Nanobody edits against an actinomycete antibiotic biosynthesis monooxygenase

The target was an antibiotic biosynthesis monooxygenase from Actinomycetota, or possibly one domain of it: MATSLYARIHARPGHEQAVANLLATLAPAVQSEPGNLAFEPWRETDSAGTFFVYEVYADDEAFAAHLAAPHCEEFNTALAEHVTGGKSELTTLDALLETA

The starting nanobody, numbered sequentially along its chain, was: QVQLVESGGGSVQAGGSLRLSCAASGVTFSLDVMGWFRQAPGKQREFVAAIIVASGRAYYADSVKGRFTITRDNAKNTMYLQMDSLKPEDTAVYYCNAYELRRGRDYDEYWGQGTQVTVSS

Modelled complex:
Amino acid sequence: MATSLYARIHARPGHEQAVANLLATLAPAVQSEPGNLAFEPWRETDSAGTFFVYEVYADDEAFAAHLAAPHCEEFNTALAEHVTGGKSELTTLDALLETA
Amino acid sequence: QVQLVESGGGSVQAGGSLRLSCAASGVTFSLDVMGWFRQAPGKQREFVAAIIVASGRAYYADSVKGRFTITRDNAKNTMYLQMDSLKPEDTAVYYCNAYELRRGRDYDEYWGQGTQVTVSS
Repeated sequence: MATSLYARIHARPGHEQAVANLLATLAPAVQSEPGNLAFEPWRETDSAGTFFVYEVYADDEAFAAHLAAPHCEEFNTALAEHVTGGKSELTTLDALLETA
Repeated sequence: QVQLVESGGGSVQAGGSLRLSCAASGVTFSLDVMGWFRQAPGKQREFVAAIIVASGRAYYADSVKGRFTITRDNAKNTMYLQMDSLKPEDTAVYYCNAYELRRGRDYDEYWGQGTQVTVSS
């Protein structure tokens, strides 16, 4: 079963571009993971410091591989000083509609 | 409560080898990812290696590829880091780390106390 989630990221004031740059570097690396099915970063139109990432992985093992990947560990380490709370906030999702 | 205990640290001359161990106890469910980080004085903690428990697939930081090998003993809930061709730049406190995925929530993350590795020229 696919593992679906979204991340919310709240840049500290003045750190918005640093967060955007980190996400721009991260996205191609995650999208290259064999088990990643979606990695879609967004910035809120009316809040330059608020970022949203929709993520889908093939299964729980694919998500475990994502967490273990060097590019993710490096991103999370670098992100900490730029964001409120020191990390991204993840929320898992259930599909509303079955995939045929 | 999951506890991680590192061992195997010590001093070695450049070019030498060490093997670190991380024993996990208090595991109610299986851990999903285990790994190693290190921190030298005055520097950020940095990623070293990780292993996916179910598949045995391993990942390495570029700085240690070809020199370090992470493995896991399935029977003992113990992870190892074999460190070969050690350089003075490898001097750091090494921390064991693990993730436990939980349905419907974030993951739980566990850290060991650290073990010192010193590589002299």

All structures here were computed, and every binding outcome was inferred from them rather than measured.

The predicted effect of p.Arg57Trp + p.Tyr99Phe on binding was negative, so the starting design remained the parent. The binder's Arg57, in CDR2, had made no steady contact, while Tyr99, in CDR3, had packed against target Leu67 and Glu73 and hydrogen-bonded to the latter. The variant could not be placed reliably on the target. Phenylalanine lacks the hydroxyl suited to that carboxylate, but the bulky tryptophan may also have mattered.

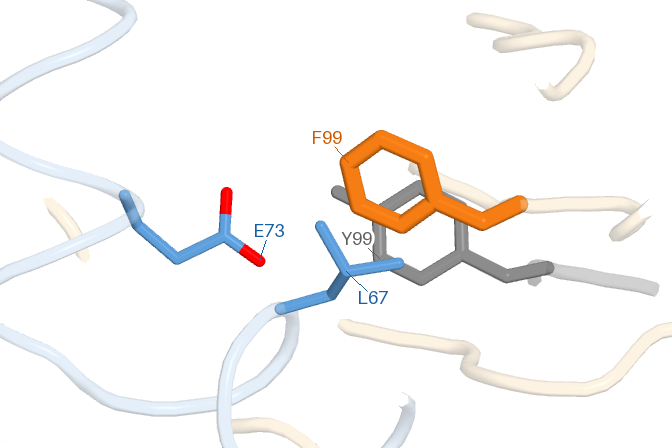
The binder's p.Tyr99Phe edit by target Leu67 and Glu73, with the old side chain gray, the new one orange and target residues blue. Only one of the repeated predictions is pictured each time, with dashes for its possible hydrogen bonds; the description keeps to bonds found in a majority of the models.

Predicted affinity following p.Ile52Val + p.Leu101Ile turned out higher, and this variant became the parent. In CDR2, the smaller Val52 kept isoleucine's contacts with target Ala64 and Ala65. In CDR3, Leu101 had rested on target Phe63, whereas Ile101 also reached Ala64 and Leu67. The binder's Tyr59 gained target Ala69 too. The pair probably fitted this nonpolar helical surface more closely, though neither edit could be credited alone.

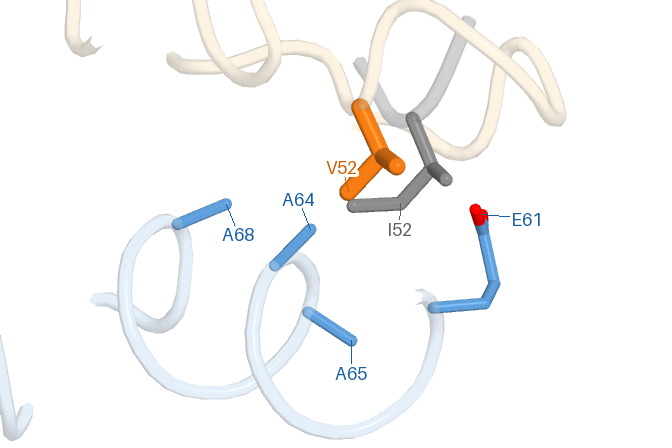
The p.Ile52Val edit near target Glu61, Ala64, Ala65 and Ala68.

The edit p.Val52Met likely made the nanobody a much looser binder than the parent and was dropped. Valine had sat against target Ala64 and Ala65; with methionine, no dependable arrangement emerged. Alanines offer a shallow surface close to the helix backbone, which may accommodate compact valine or isoleucine better than a long side chain.

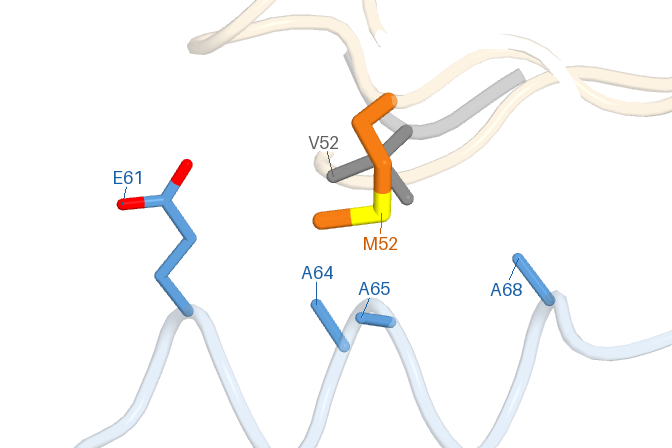
The p.Val52Met edit near target Glu61, Ala64, Ala65 and Ala68.

Upon p.Ser55Pro + p.Arg105Met, the complex was predicted to form less readily, and the parent stayed. Ser55 in CDR2 had hydrogen-bonded to target Glu61, and the backbone of Arg105 in CDR3 had paired with that of target Thr91. The variant's position was uncertain. Proline cannot donate a hydrogen bond, whereas methionine retains an ordinary backbone, making the proline a plausible but unproven cause.

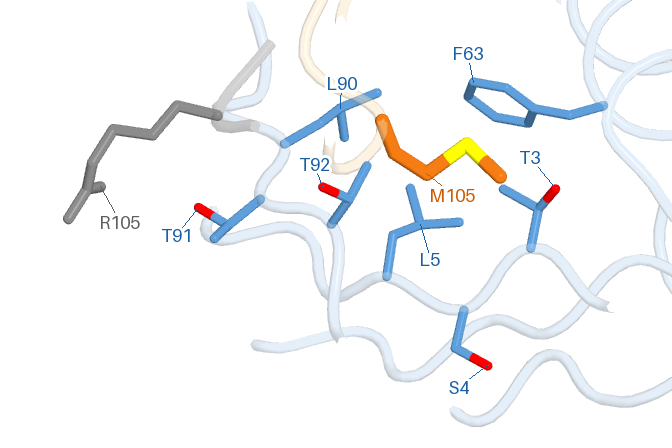
The p.Arg105Met edit, with the variant laid onto the parent's pose, near target Leu90, Thr91 and Thr92.

With the parent as the baseline, p.Asp106Asn + p.Tyr107Pro raised predicted affinity, and both CDR3 edits were carried forward. Asp106 had formed a salt bridge with target Lys87 and a backbone hydrogen bond with Leu90. Asn106 gave up the bridge, hydrogen-bonded to the backbone of target Ser88 and Leu90, and packed on Leu90. Pro107 kept tyrosine's contact with target Leu67 but lost Leu90. An amide, which both donates and accepts hydrogen bonds, may suit this stretch of backbone, and proline may have stiffened the loop.

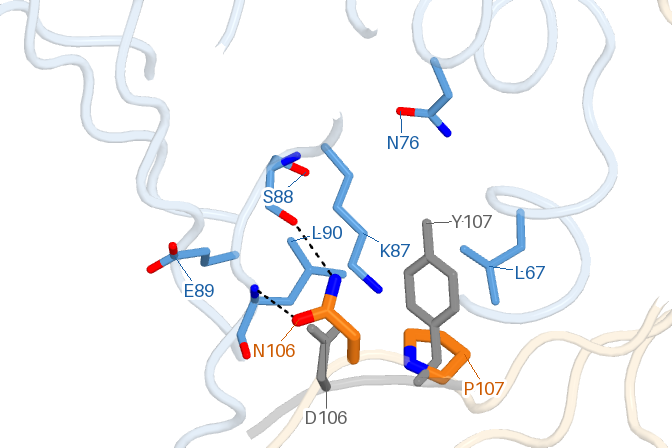
The p.Asp106Asn + p.Tyr107Pro edits near target Leu67, Lys87, Ser88 and Leu90.

The effect of p.Arg103Gly on modelled binding was negative, and it was not kept. This CDR3 arginine had formed a salt bridge with Asp94 in a target loop, while glycine only grazed target Thr92. The lost charge pair was the simplest explanation, although a more flexible loop could have contributed.

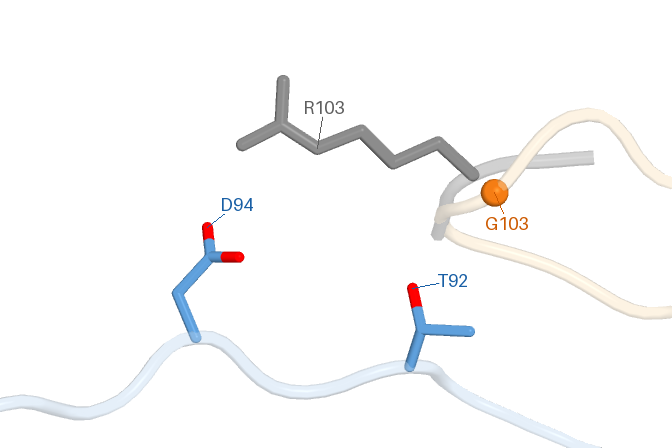
The p.Arg103Gly edit near target Thr92 and Asp94.

Computed affinity following p.Val33Ile + p.Gly104His came out much lower, leaving the parent in place. In CDR1, Ile33 added target Leu67 to valine's contacts with Ala64 and Ala68. In CDR3, His104 lost glycine's backbone hydrogen bond to target Thr92 and merely brushed Leu90 and Thr92. The binder's Val52 also lost target Ala65, and Pro107 lost Leu67. Extra bulk at either position may have displaced neighbouring residues.

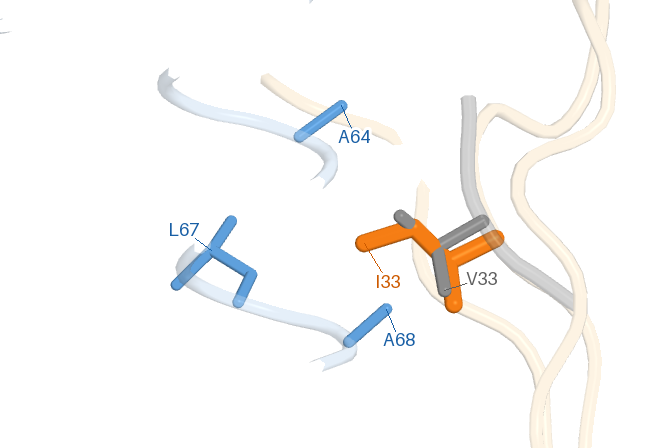
The p.Val33Ile edit near target Ala64, Leu67 and Ala68.

The pair p.Tyr59Arg + p.Tyr99His likely produced a far looser binder and was discarded. Tyr59 in CDR2 had lain across target Ala68, Ala69 and Pro70, and Tyr99 had hydrogen-bonded to target Glu73. No trustworthy placement was found for the variant. Arginine removed a ring suited to a nonpolar patch, and the shorter histidine may have failed to reach the glutamate.

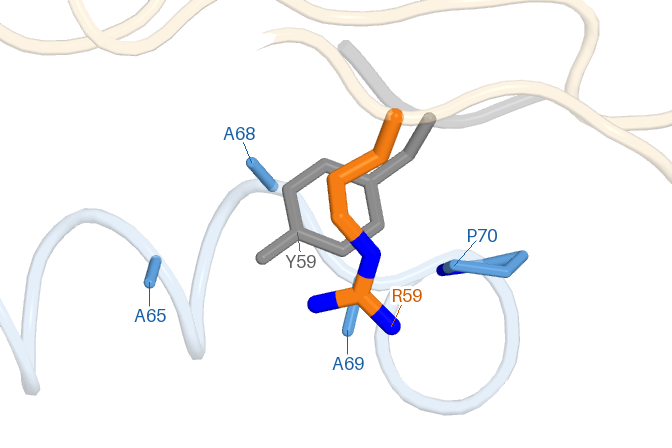
The p.Tyr59Arg edit near target Ala65, Ala68, Ala69 and Pro70.

Upon p.Gly104Leu + p.Arg105Phe, the modelled complex formed far less readily, so neither edit was retained. The backbone of Gly104 had hydrogen-bonded to target Thr92, while Arg105 by now only skimmed target Leu90 and Thr92. The variant had no well-defined binding position. Large hydrophobic side chains may have disturbed the way CDR3 lay along the target strand.

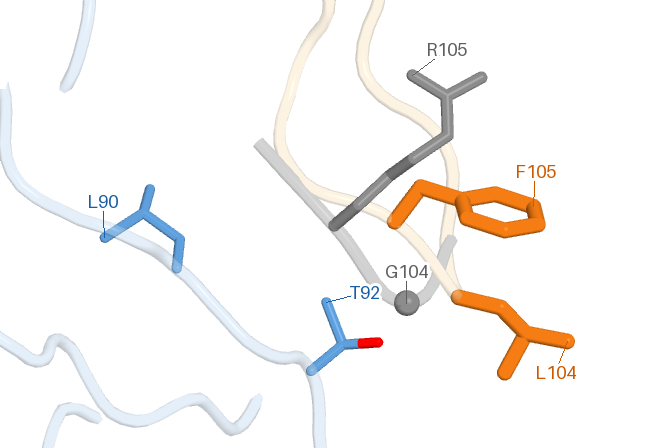
The p.Gly104Leu + p.Arg105Phe edits near target Leu90 and Thr92.

Relative to the parent, p.Tyr99Lys greatly raised predicted affinity, and the variant became the new parent. In CDR3, tyrosine's hydrogen bond to target Glu73 gave way to a salt bridge. Lysine carries a positive charge on a slender, flexible chain, which probably complemented the helical glutamate better than a neutral ring. Here the gain could be assigned to a single edit.

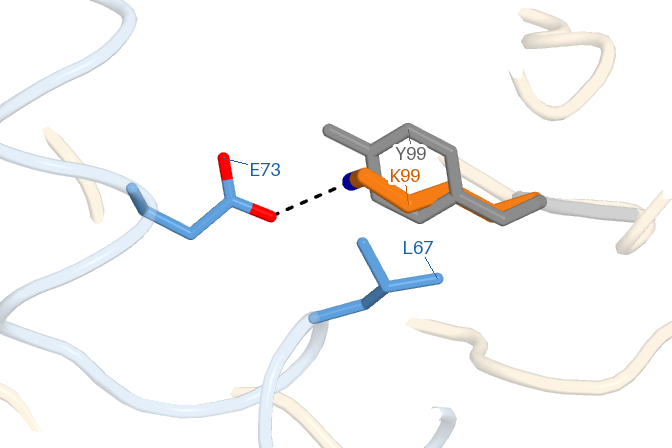
The p.Tyr99Lys edit near target Leu67 and Glu73.

The predicted effect of p.Thr28Val + p.Asp32Asn was essentially neutral, and the parent stood. Both positions lay in CDR1. Residue 28 made no steady contact in either form, and residue 32 only grazed target Ala64 before and after, so there was apparently little to gain or lose.

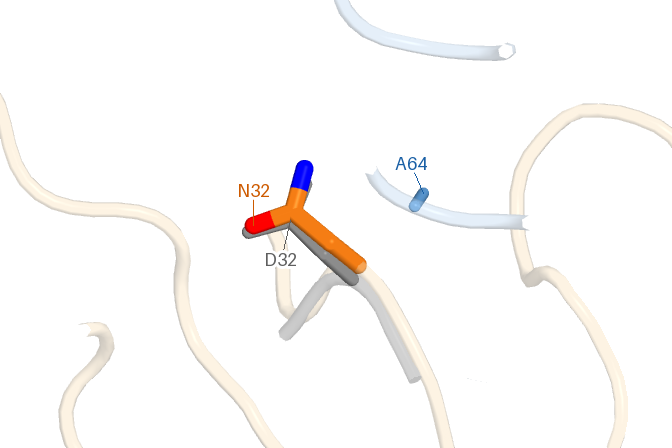
The p.Asp32Asn edit near target Ala64.

Predicted affinity following p.Asp32Asn alone was about unchanged, and the edit was left out. Asparagine, like aspartate, scarcely met target Ala64. The binder's Asn106 picked up a contact with target Glu89 without evident benefit. The charge at position 32 thus seemed unimportant.

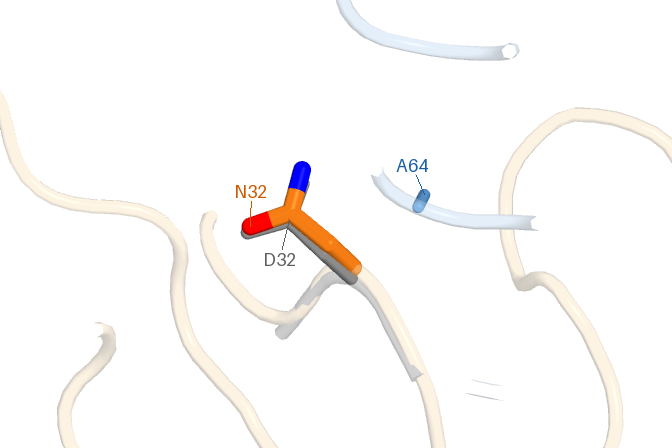
The p.Asp32Asn edit on its own, near target Ala64.

The edit p.Gly104Thr likely made the nanobody a looser binder and was rejected. The backbone hydrogen bond to target Thr92 survived, so the contacts did not explain the decline. Together with the histidine and leucine variants, this suggested that CDR3 benefited from glycine's small size or backbone freedom here.

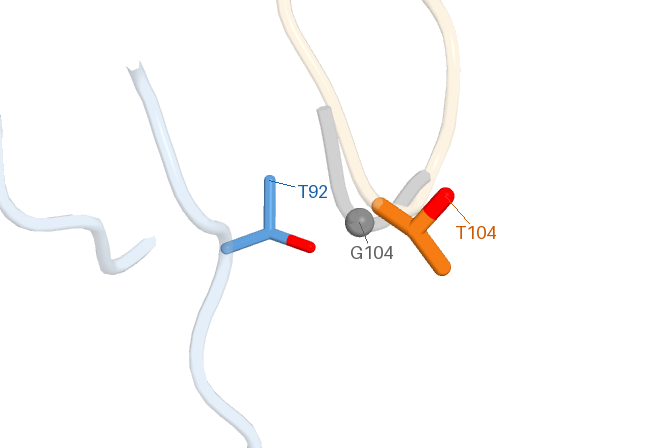
The p.Gly104Thr edit near target Thr92.

Upon p.Thr28Val + p.Ala58Thr, the complex was expected to form about as readily, and the parent was retained. Neither the CDR1 nor the CDR2 position touched the target steadily, before or after. The binder's Ser55 gained packing against target Glu61, to no apparent effect.

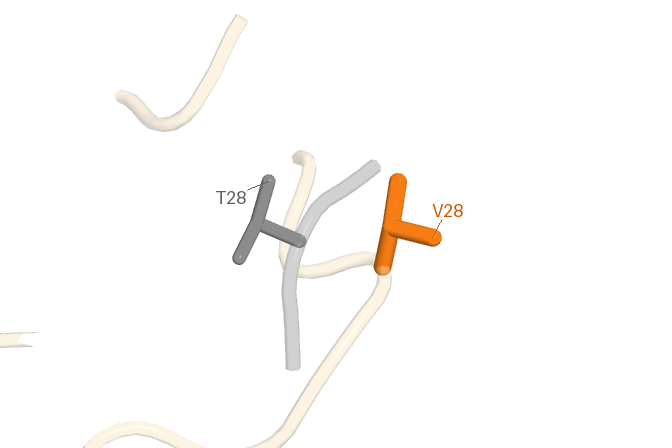
The p.Thr28Val edit, with no target residue close enough to be drawn.

Against the parent, p.Tyr59Arg + p.Ile101Leu lowered predicted affinity and was set aside. Arg59 kept target Ala69 and Pro70 but lost Ala68. Leu101 kept target Phe63 and exchanged Ala64 and Leu67 for Asp60. Although the binder's Lys99 gained target Leu67, both edits gave up nonpolar contacts, which probably outweighed that gain.

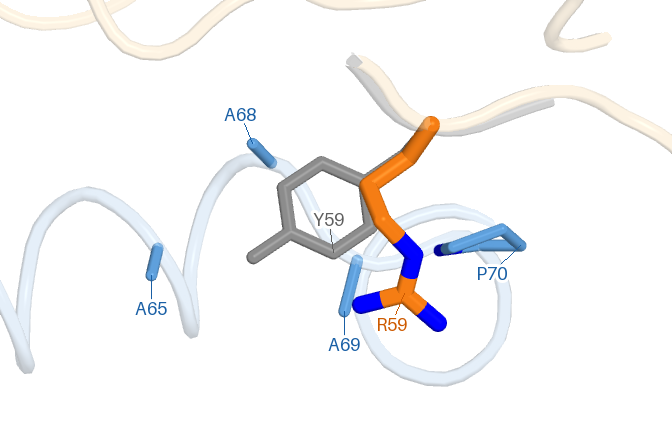
The p.Tyr59Arg edit near target Ala65, Ala68, Ala69 and Pro70.

The computed effect of p.Lys99Arg + p.Arg102Leu, both in CDR3, was negative, and the parent was kept. Arg99 preserved the salt bridge to target Glu73 and added a hydrogen bond to the backbone of Leu67, but the binder's Pro107 lost its contact with Leu67. Residue 102 only brushed target Thr92 either way. The broader arginine may have crowded the site, though the edit at 102, which removed a charge, could also have been responsible.

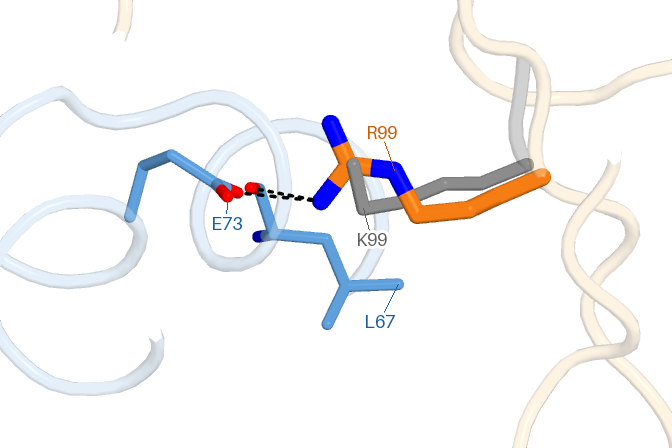
The p.Lys99Arg edit near target Leu67 and Glu73.

Predicted affinity following p.Val33Met turned out much lower, and the edit was not adopted. In CDR1, methionine kept target Ala68 but traded Ala64 for Leu67. The binder's Val52, Tyr59 and Pro107 lost target Ala65, Ala69 and Leu67, respectively. As in the isoleucine variant, a larger residue 33 seemed to push its neighbours away from the helix.

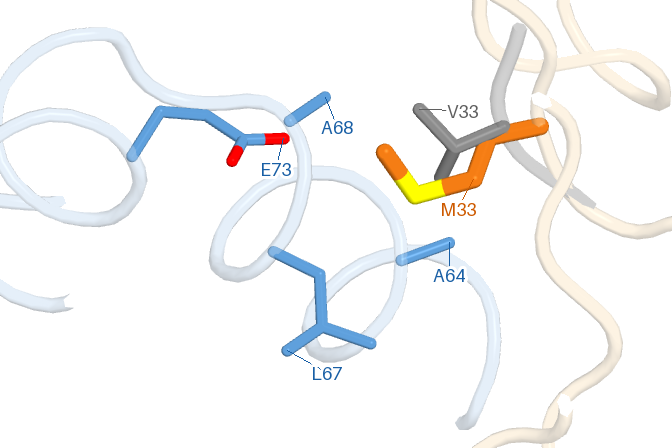
The p.Val33Met edit near target Ala64, Leu67, Ala68 and Glu73.

The best design overall carried p.Ile52Val + p.Tyr99Lys + p.Leu101Ile + p.Asp106Asn + p.Tyr107Pro. It had a confidently modelled interface and was predicted to bind far better than the start.

Its sequence was: QVQLVESGGGSVQAGGSLRLSCAASGVTFSLDVMGWFRQAPGKQREFVAAIVVASGRAYYADSVKGRFTITRDNAKNTMYLQMDSLKPEDTAVYYCNAKEIRRGRNPDEYWGQGTQVTVSS

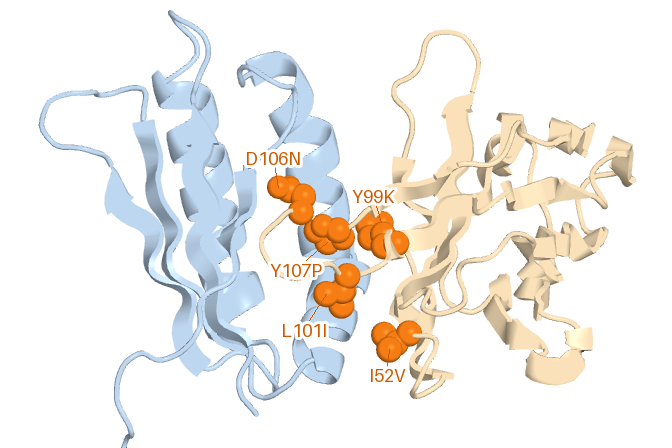
The final complex, with the target pale blue, the binder pale orange and side chains that differ from the start as orange spheres.

On the target's largely nonpolar surface from Phe63 to Pro70, the predictions favored compact binder side chains, namely Val33, Ala50, Val52, Ile101 and Pro107, with the ring of Tyr59 over target Ala68 to Pro70. Target Glu73 was best served by the binder's Lys99, with framework Phe37 and Phe47 packed against the glutamate. Along target residues 88 to 94, the preferred CDR3 offered Asn106 to the backbone, Gly104 to Thr92 and Arg103 to Asp94, while the binder's Ser55 hydrogen-bonded to Glu61 on the helical side. The preferences at binder positions 55, 59, 101, 106 and 107 rested on paired edits and were less certain.

The predictions argued against methionine at binder position 33 or 52, replacing Gly104, and removing the positive charge at 103 or 99. Edits at 28, 32 and 58 made little difference. Overall, they favored close-fitting nonpolar groups on the helical face, positive partners for target Glu73 and Asp94, and a CDR3 able to hydrogen-bond along the strand.